# Nanobody variants against a Flavobacterium DUF1508 protein

The surface this nanobody covers on its target, a DUF1508 domain-containing protein from Flavobacterium, combines several strands, a positively charged loop and a C-terminal tail rich in phenylalanine. The binder meets it mainly with its CDR2 and CDR3 loops, helped by some framework residues.

Target sequence: MGTFVISKRFDDRYKFVFTSRKGKTIFTSPSMELKMECEDSIEAIKANIEKYTYVKSRAANGKYFFKMMLEEIVIATSRKYTTPLLLEKGIDEIIRTAVKSDVLDFTMNEFVFPD

Starting nanobody: EVQLVESGGGVVQPGGSLRLSCAASGFTLRDDAMYWYRQAAGIERELIASIIYVGRVIYVKSVKGRFTISRDNSENTMYLQMNSLRAEDTGLYYCAKTKRGRGIIDPSDPRAYDYWGQGTLVTVSS

Backbone model:
């Protein structure tokens, strides 16, 4: 099982991440003005898990990442992976686990999150 | 039946250290989210640290670098190692968990939790 974590940014906007069972970030949402946008996006991901595509790219430092897309819209951007195989395992974990994952709202306090 | 029992509290001087334990029974701690709270006199309980599943650890800013949450799966026990203690760390320390499938959970809201321990008192004084 993975976990969705909603957090408040220093600029008073919101984001969410999806984490693996081992606690590593798999993807991060764009910043959003309202917490409800994060909540709605998470529910849409869970309801429509089969409809997303994963556009794969290389970062400037040579590592690999993907963007989780619904049509032309970027829903989230992955962490950087050292190999394409690890990137593919990240995508597989989303597909296997996101629908039943808990959603934790860490927006009310000053928290320090792992990178 | 789920039960949580804290221990390890005591009186310590500023700059000192303590290790708190949260012994769990009635469930397997290993793949669950667990939380440490503290309550100073006259104020509401506050979340200070979380360990989410195998290894995602989240701290409030005021304890980051001083406190370390961990667990021992063979003893089904969560720990809070507290170093560099300050007077403002004085309070009653609790561990807590919630049931799964509760929708969106606010870990900072004490009302989100289904299970609490009895608390263990930490006093930091000269």
């Amino acid at each position: 099982m993975g976990t969705f974590v909603i957090s408040k940014r220093f600029d008073d906007r919101y984001k969410f991440v999806f984490t693996s069972r081992k606690g590593k970030t798999i993807f991060t949402s764009p910043s959003m003005e309202l917490k409800m946008e994060c909540e709605d996006s998470i529910e849409a991901i869970k309801a429509n898990i089969e409809k997303y595509t994963y556009v794969k790219s290389r970062a400037a430092n040579g590592k690999y990442f993907f963007k989780m897309m619904l049509e032309e819209i970027v829903i989230a951007t992955s962490r950087k992976y050292t190999t394409p195989l690890l990137l593919e395992k990240g995508i597989d974990e989303i597909i296997r686990t996101a629908v039943k994952s808990d959603v934790l709202d860490f927006t009310m306090n000053e928290f320090v999150f792992p990178d | 039946e789920v039960q949580l029992v804290e221990s390890g509290g005591g009186v310590v001087q500023p700059g000192g250290s303590l290790r708190l334990s949260c012994a769990a029974s009635g469930f397997t701690l290993r793949d669950d989210a667990m939380y440490w709270y503290r309550q100073a006199a006259g104020i509401e309980r506050e979340l200070i640290a979380s360990i989410i599943y195998v290894g995602r650890v989240i701290y409030v800013k005021s304890v980051k670098g001083r406190f370390t949450i961990s667990r021992d799966n063979s003893e089904n026990t969560m720990y809070l190692q507290m170093n560099s203690l300050r007077a403002e760390d004085t309070g009653l320390y609790y561990c807590a968990k919630t049931k799964r499938g509760r929708g969106i959970i606010d870990p900072s809201d004490p009302r989100a939790y289904d299970y609490w321990g009895q608390g263990t008192l930490v006093t930091v004084s000269s």

Numbering runs sequentially along each chain, with no antibody scheme applied. All structures and outcomes here are computed predictions about the interface, and none is a measurement. Each mutant is built on, and compared with, the working design, meaning the best one so far.

1. What does Ile52Gly do? The binder's Ile52, in CDR2, rests against the target's Thr3, Leu104 and Phe106. Result: predicted affinity is lower, and isoleucine stays. The mutant cannot be placed reliably on the target, but losing the side chain probably leaves a largely nonpolar patch uncovered.

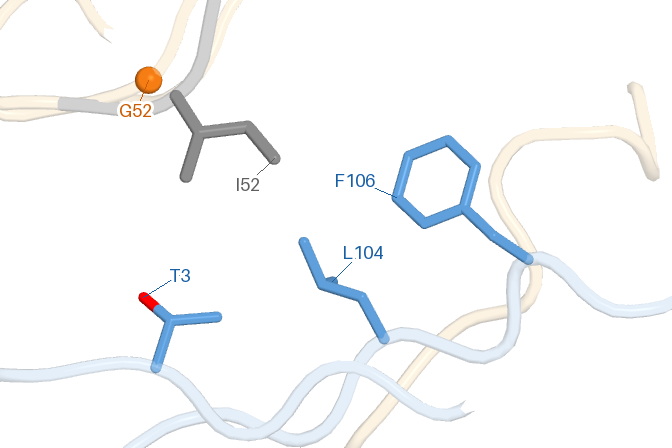
Ile52Gly laid onto the earlier design's pose, with the old side chain in gray, the new residue in orange and target Thr3, Leu104 and Phe106 in blue. Only one of the repeated predictions is pictured each time, with dashes for its possible hydrogen bonds; the discussion ignores those that don't recur across predictions.

2. How does Ser50Glu fare? This small CDR2 serine only grazes the target's Phe106. Result: the mutant comes out behind in the prediction and is dropped. Its position on the target is uncertain, though a longer, charged side chain plausibly sits poorly beside an aromatic ring.

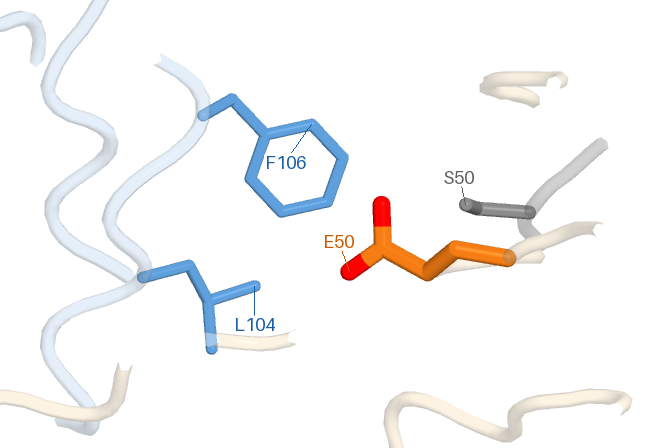
Ser50Glu with target Leu104 and Phe106.

3. What happens with Arg56Phe? In CDR2, Arg56 lies against the target's Thr19, Gly23 and Pro114 and hydrogen bonds to the Gly23 backbone. Result: predicted affinity is much higher, and this becomes the working design. The ring gives up the hydrogen bond, keeps those neighbours and also reaches the target's Val5. Better nonpolar contact is a likely reason in this setting.

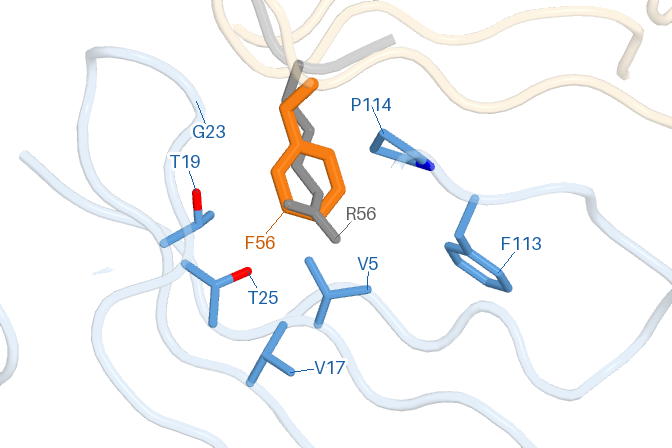
Arg56Phe among target residues including Val5, Thr19, Gly23 and Pro114.

4. What is the effect of Ile58Gln? This CDR2 isoleucine sits among Phe106, Phe111 and Phe113 of the target's tail. Result: the mutant falls far behind in the prediction and is discarded. Glutamine touches the same rings, so the likely cost is burying a polar amide among them. The binder's Phe56 also loses target Pro114, and a new hydrogen bond from binder Ser108 to target Asn109 does not compensate.

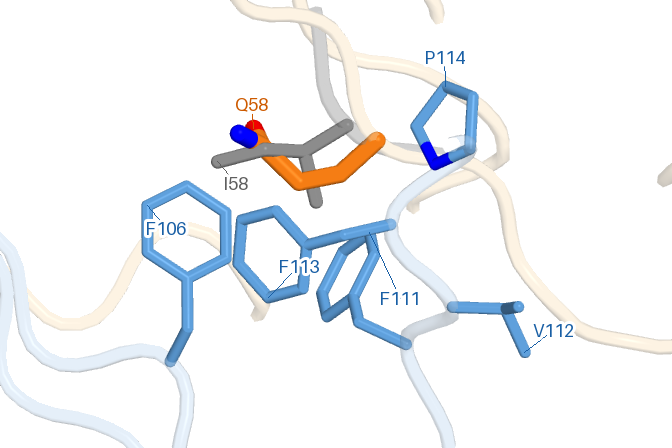
Ile58Gln beside the target's tail, including Phe106, Phe111 and Phe113.

5. What about Phe56Glu? The binder's ring currently touches target Val5, Thr19, Gly23 and Pro114. Result: predicted affinity is much lower, so Phe56 remains. No dependable arrangement of the complex emerges. A carboxylate is costly to strip of water, and this patch probably offers little in return.

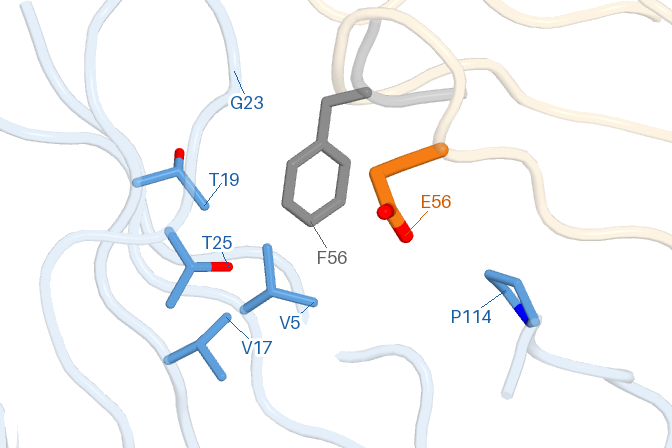
Phe56Glu with target Val5, Val17, Thr19, Gly23, Thr25 and Pro114.

6. How does the pair Val57Thr/Pro107Val perform? Val57 in CDR2 skims the target's Val112, Phe113 and Pro114, while Pro107 in CDR3 contacts its Leu104, Asp105 and Phe106. Result: the mutant comes out ahead in the prediction, and both changes carry forward. Thr57 stays peripheral, whereas Val107 touches target Leu104, Phe106 and Phe111 and forms a backbone hydrogen bond with Asp105. Valine has the backbone NH that proline lacks, which may explain the gain, although neither change is tested alone.

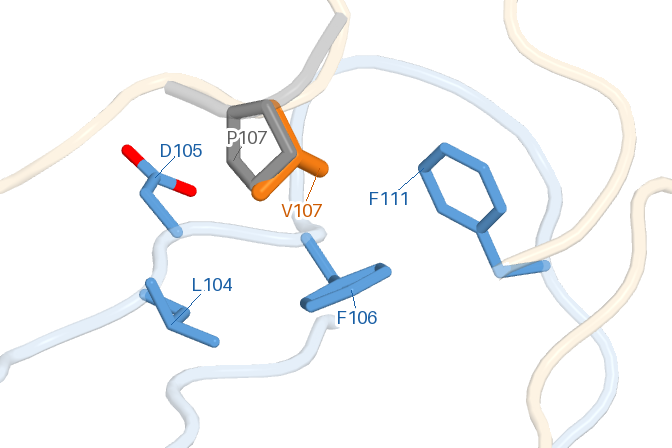
Pro107Val with target Leu104, Asp105, Phe106 and Phe111.

7. What follows from Phe56Arg/Tyr59Phe? Phe56 covers the target patch around Val5 and Thr19, and Tyr59, also in CDR2, bonds backbone to backbone with target Val112. Result: predicted affinity is lower, and neither change is kept. Phe59 preserves the backbone bond, while Arg56 hydrogen bonds to target Thr25 but misses Val5. The binder's Tyr53 also loses its contacts with target Met1, Ser20 and Arg21. These losses may matter, but the two changes cannot be separated.

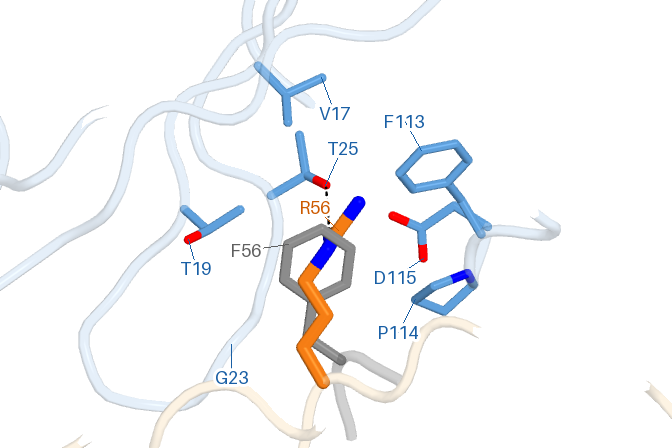
Phe56Arg near target residues including Thr19, Gly23, Thr25 and Pro114.

8. What does Val54Leu do? Val54 in CDR2 makes only glancing contact with the target's Lys22 and Gly23. Result: the prediction is essentially level, and valine stays. Leucine also brushes target Arg21, but seems too exposed for its extra carbon to matter.

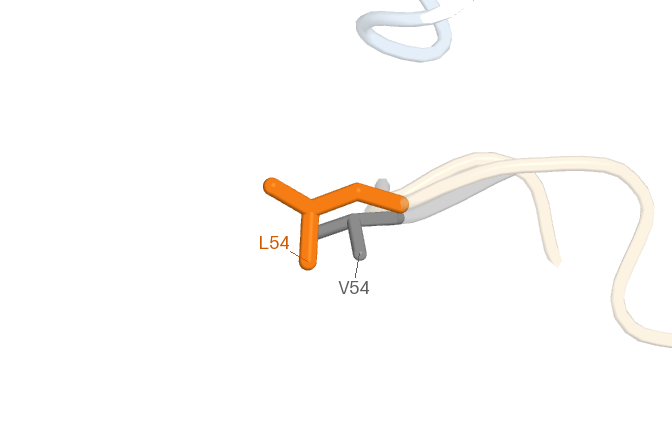
Val54Leu, with no target residue close enough to be drawn.

9. How does Tyr53Ile/Phe56Asn fare? Tyr53 in CDR2 hydrogen bonds to the target's Thr3 and the backbone of Met1 and Gly2, and leans on Ser20, Arg21 and Gly23. Phe56 meets target Val5, Thr19, Gly23 and Pro114. Result: predicted affinity is about the same, and the working design stands. Ile53 retains target Arg21 and Gly23, while Asn56 hardly reaches its patch. The contacts do not explain the tie, though the changes could offset each other.

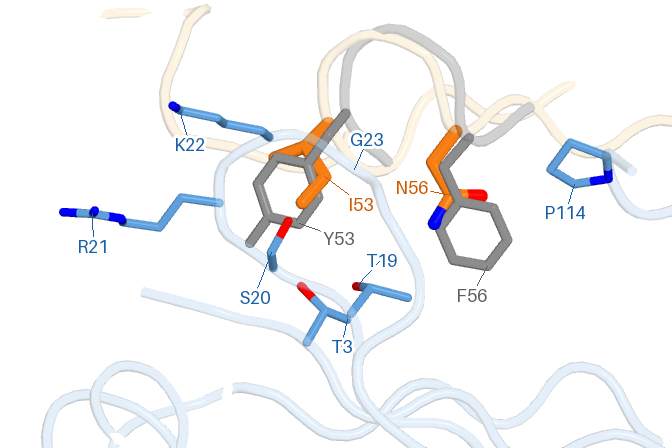
Tyr53Ile/Phe56Asn with target Thr3, Thr19 through Gly23, and Pro114.

10. What is the effect of Thr57Arg/Ser108Ile? Both binder residues lightly touch the target's tail, Thr57 at Val112 through Pro114, and Ser108, in CDR3, at Met108, Asn109 and Phe111. Result: this pair comes out behind in the prediction and is set aside. Arg57 remains marginal, and Ile108 presses more closely on serine's former neighbours. The binder's Val107 loses target Phe111, and its Asp106 approaches the like-charged target Asp105. Those shifts may outweigh a new salt bridge between binder Asp31 and target Arg21.

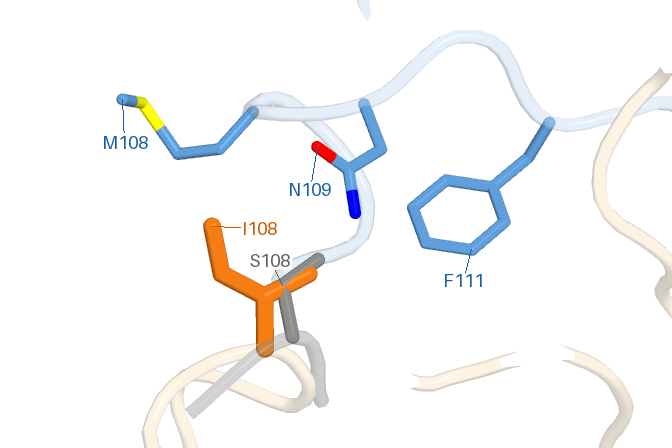
Ser108Ile with target Met108, Asn109 and Phe111.

11. What happens with Ile105His/Ser108Ile? Ile105 in CDR3 makes backbone hydrogen bonds to the target's Val103 and Asp105 and rests on Leu104, while Ser108 sits loosely by the tail. Result: predicted affinity is much lower, and the pair is dropped. The modelled complex is too uncertain to show contacts. A more polar histidine might disturb the backbone pairing, but the change at 108 may also contribute.

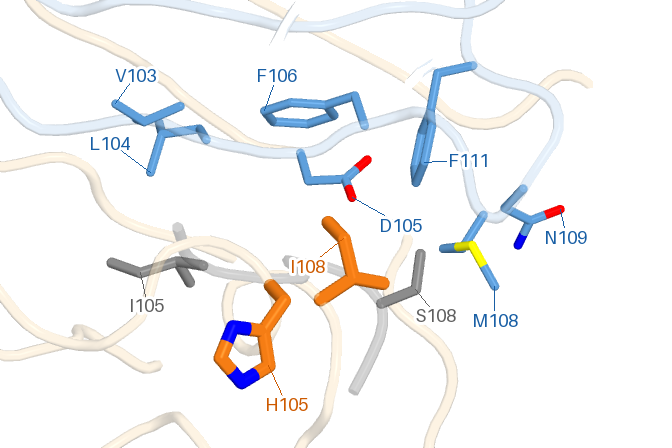
Ile105His/Ser108Ile laid onto the earlier design's pose, with target Val103 through Phe106, Met108, Asn109 and Phe111.

12. What about Tyr53Phe? This removes the hydroxyl from the tyrosine that hydrogen bonds to the target's Met1, Gly2 and Thr3. Result: the mutant roughly ties in the prediction and is not adopted. The hydrogen bonds disappear while the ring touches target Gly2, Thr3, Ser20 and Arg21, suggesting that those bonds bring little net benefit.

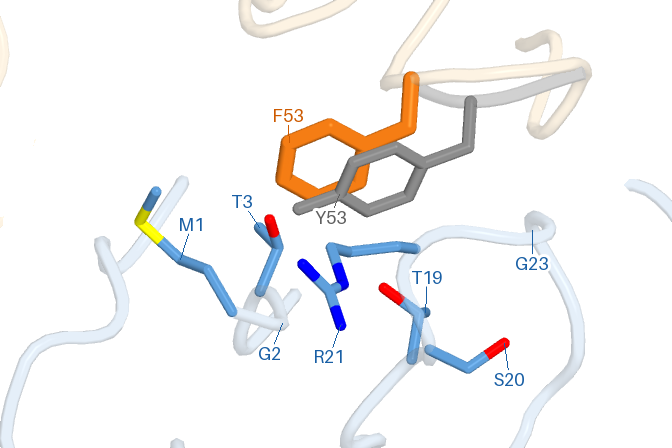
Tyr53Phe with target Met1 through Thr3, Thr19 through Arg21, and Gly23.

13. How does Gly55Leu perform? Gly55 in CDR2 is just within reach of target Gly23 and Pro114. Result: predicted affinity hardly moves, so glycine stays. Leucine lies along target Lys22, Gly23 and Lys24 and gains a backbone hydrogen bond to Lys22. The binder's Val107 loses target Phe111, which may cancel any benefit.

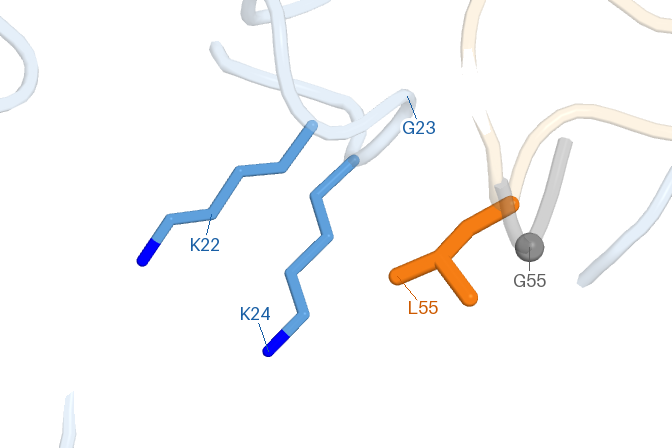
Gly55Leu with target Lys22, Gly23 and Lys24.

14. What follows from Tyr53Thr/Tyr59His? Tyr53 spans the target's N-terminus and its Arg21 loop, and Tyr59 pairs with the backbone of target Val112. Result: the two designs are about even in the prediction, and nothing carries forward. Thr53 touches target Arg21 and hydrogen bonds to the Gly23 backbone. His59 keeps the Val112 bond, as expected of an interaction that needs no particular side chain.

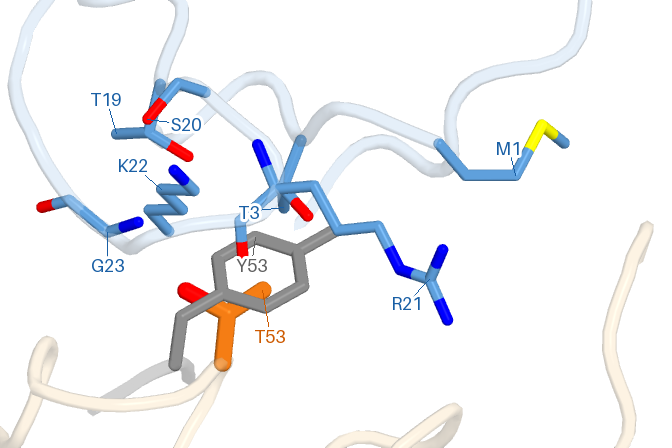
Tyr53Thr with target Met1, Thr3 and Thr19 through Gly23.

15. What does Ile105Phe do? The binder's isoleucine lies on target Leu104, between backbone bonds to Val103 and Asp105. Result: predicted affinity is similar, and Ile105 is retained. Phenylalanine preserves all these interactions, so the site appears to have room for a larger nonpolar group without rewarding it.

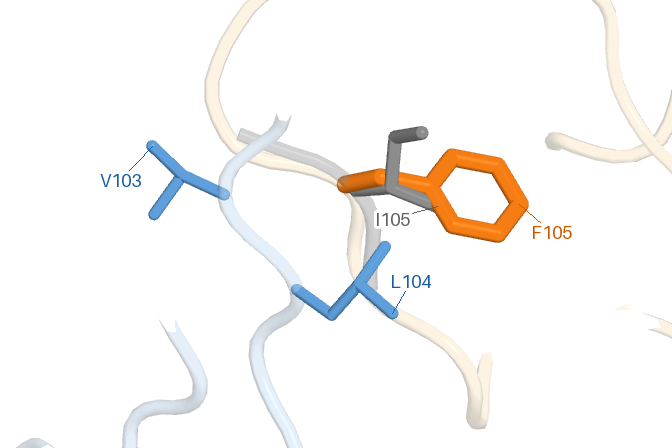
Ile105Phe with target Val103 and Leu104.

16. How does Ile52Leu fare? In the working design, Ile52 contacts target Thr3 and Phe106. Result: the mutant comes out level in the prediction, leaving isoleucine in place. Leucine touches target Leu104 instead. Taken with the glycine mutant, this suggests that nonpolar bulk matters more here than exact shape.

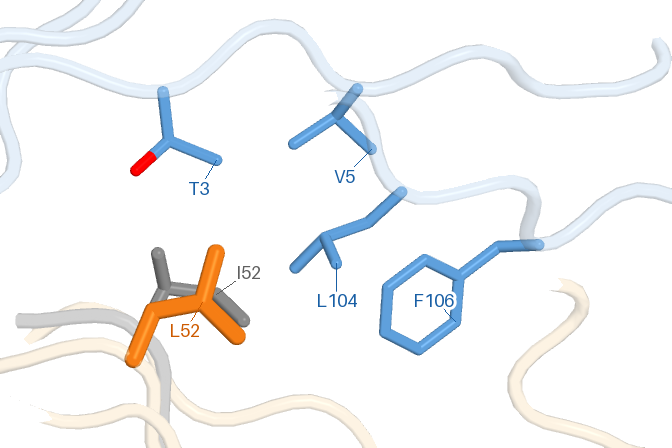
Ile52Leu with target Thr3, Val5, Leu104 and Phe106.

17. What is the effect of Tyr53Gly? This removes the side chain that reaches target Met1 through Thr3 and lies against Ser20, Arg21 and Gly23. Result: predicted affinity is higher, and the mutant becomes the working design. Gly53 itself makes little contact. However, binder Asp31 now touches target Arg21, binder Gly55 gains a backbone hydrogen bond to target Lys22, and binder Phe56 trades target Val5 for Val17. Glycine's small size and flexibility may let its neighbours settle against the target.

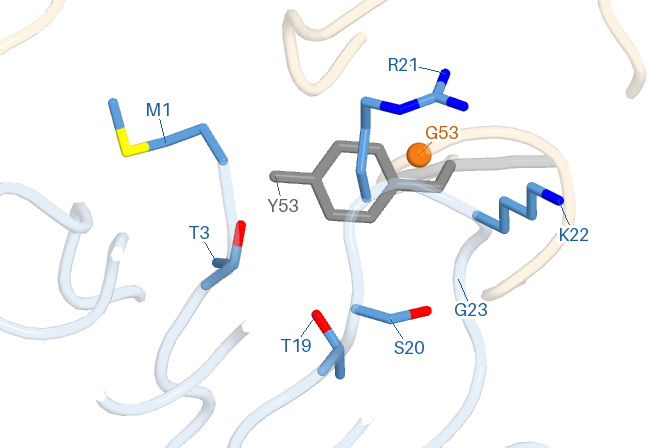
Tyr53Gly with target Met1, Thr3 and Thr19 through Gly23.

18. What does Phe56Arg do in this background? The ring now contacts target Val17, Thr19, Gly23, Phe113 and Pro114. Result: predicted affinity is about unchanged, and Phe56 stays. Arginine loses Val17 and Phe113 but hydrogen bonds to target Thr25 and the Gly23 backbone, while binder Val54 gains a backbone bond to target Arg21. These bonds may make up for the lost packing, so phenylalanine's earlier advantage seems to depend on its surroundings.

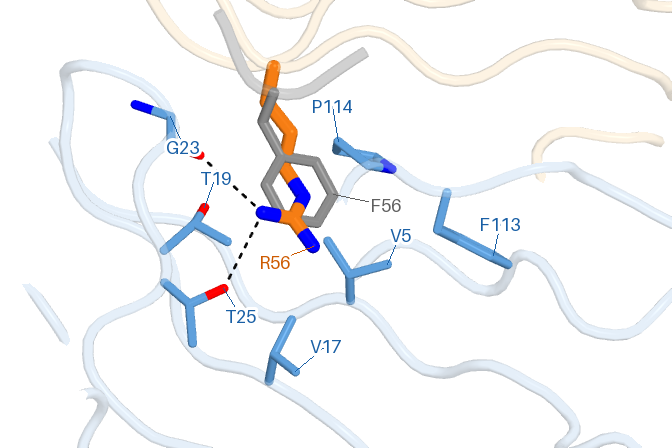
Phe56Arg among target residues including Val17, Thr19, Gly23, Thr25 and Pro114.

The best design overall is mutant 17, which carries Tyr53Gly/Arg56Phe/Val57Thr/Pro107Val. Its predicted affinity is much higher than that of the start, and its interface is modelled with confidence.

Final nanobody: EVQLVESGGGVVQPGGSLRLSCAASGFTLRDDAMYWYRQAAGIERELIASIIGVGFTIYVKSVKGRFTISRDNSENTMYLQMNSLRAEDTGLYYCAKTKRGRGIIDVSDPRAYDYWGQGTLVTVSS

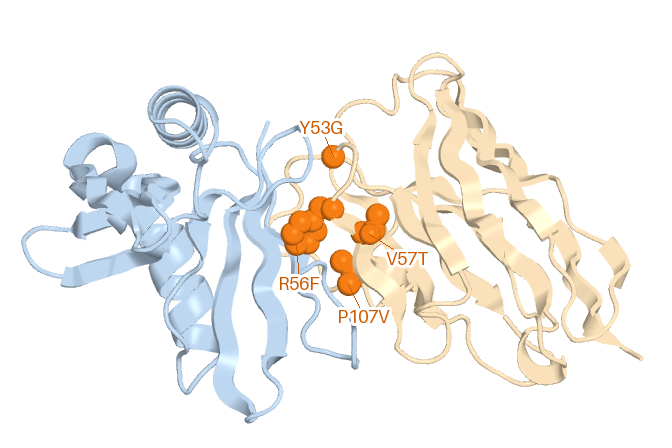
The whole final complex, with the target in pale blue, the binder in pale orange and the side chains that differ from the start as orange spheres.

Against this target, the predictions favor nonpolar contact supported by backbone pairing. In CDR2, that means an aliphatic side chain at 52, near target Leu104, and isoleucine at 58, among the tail's phenylalanines. Phenylalanine is the most consistent choice at binder position 56, although arginine matches it in the final background. Glycine is preferred at 53, where tyrosine's many contacts prove dispensable.

The backbone pairing joins binder 59 to target Val112, and binder 105 and 107 to the target's Val103 to Asp105 strand. Isoleucine or phenylalanine suits binder 105, and valine is favored at 107, at least together with Thr57. Leucine at binder 54 or 55 adds no clear benefit.

The predictions argue against glutamate at binder 50 or 56, glycine at 52 and glutamine at 58. They also disfavor Ser108Ile combined with either Thr57Arg or Ile105His.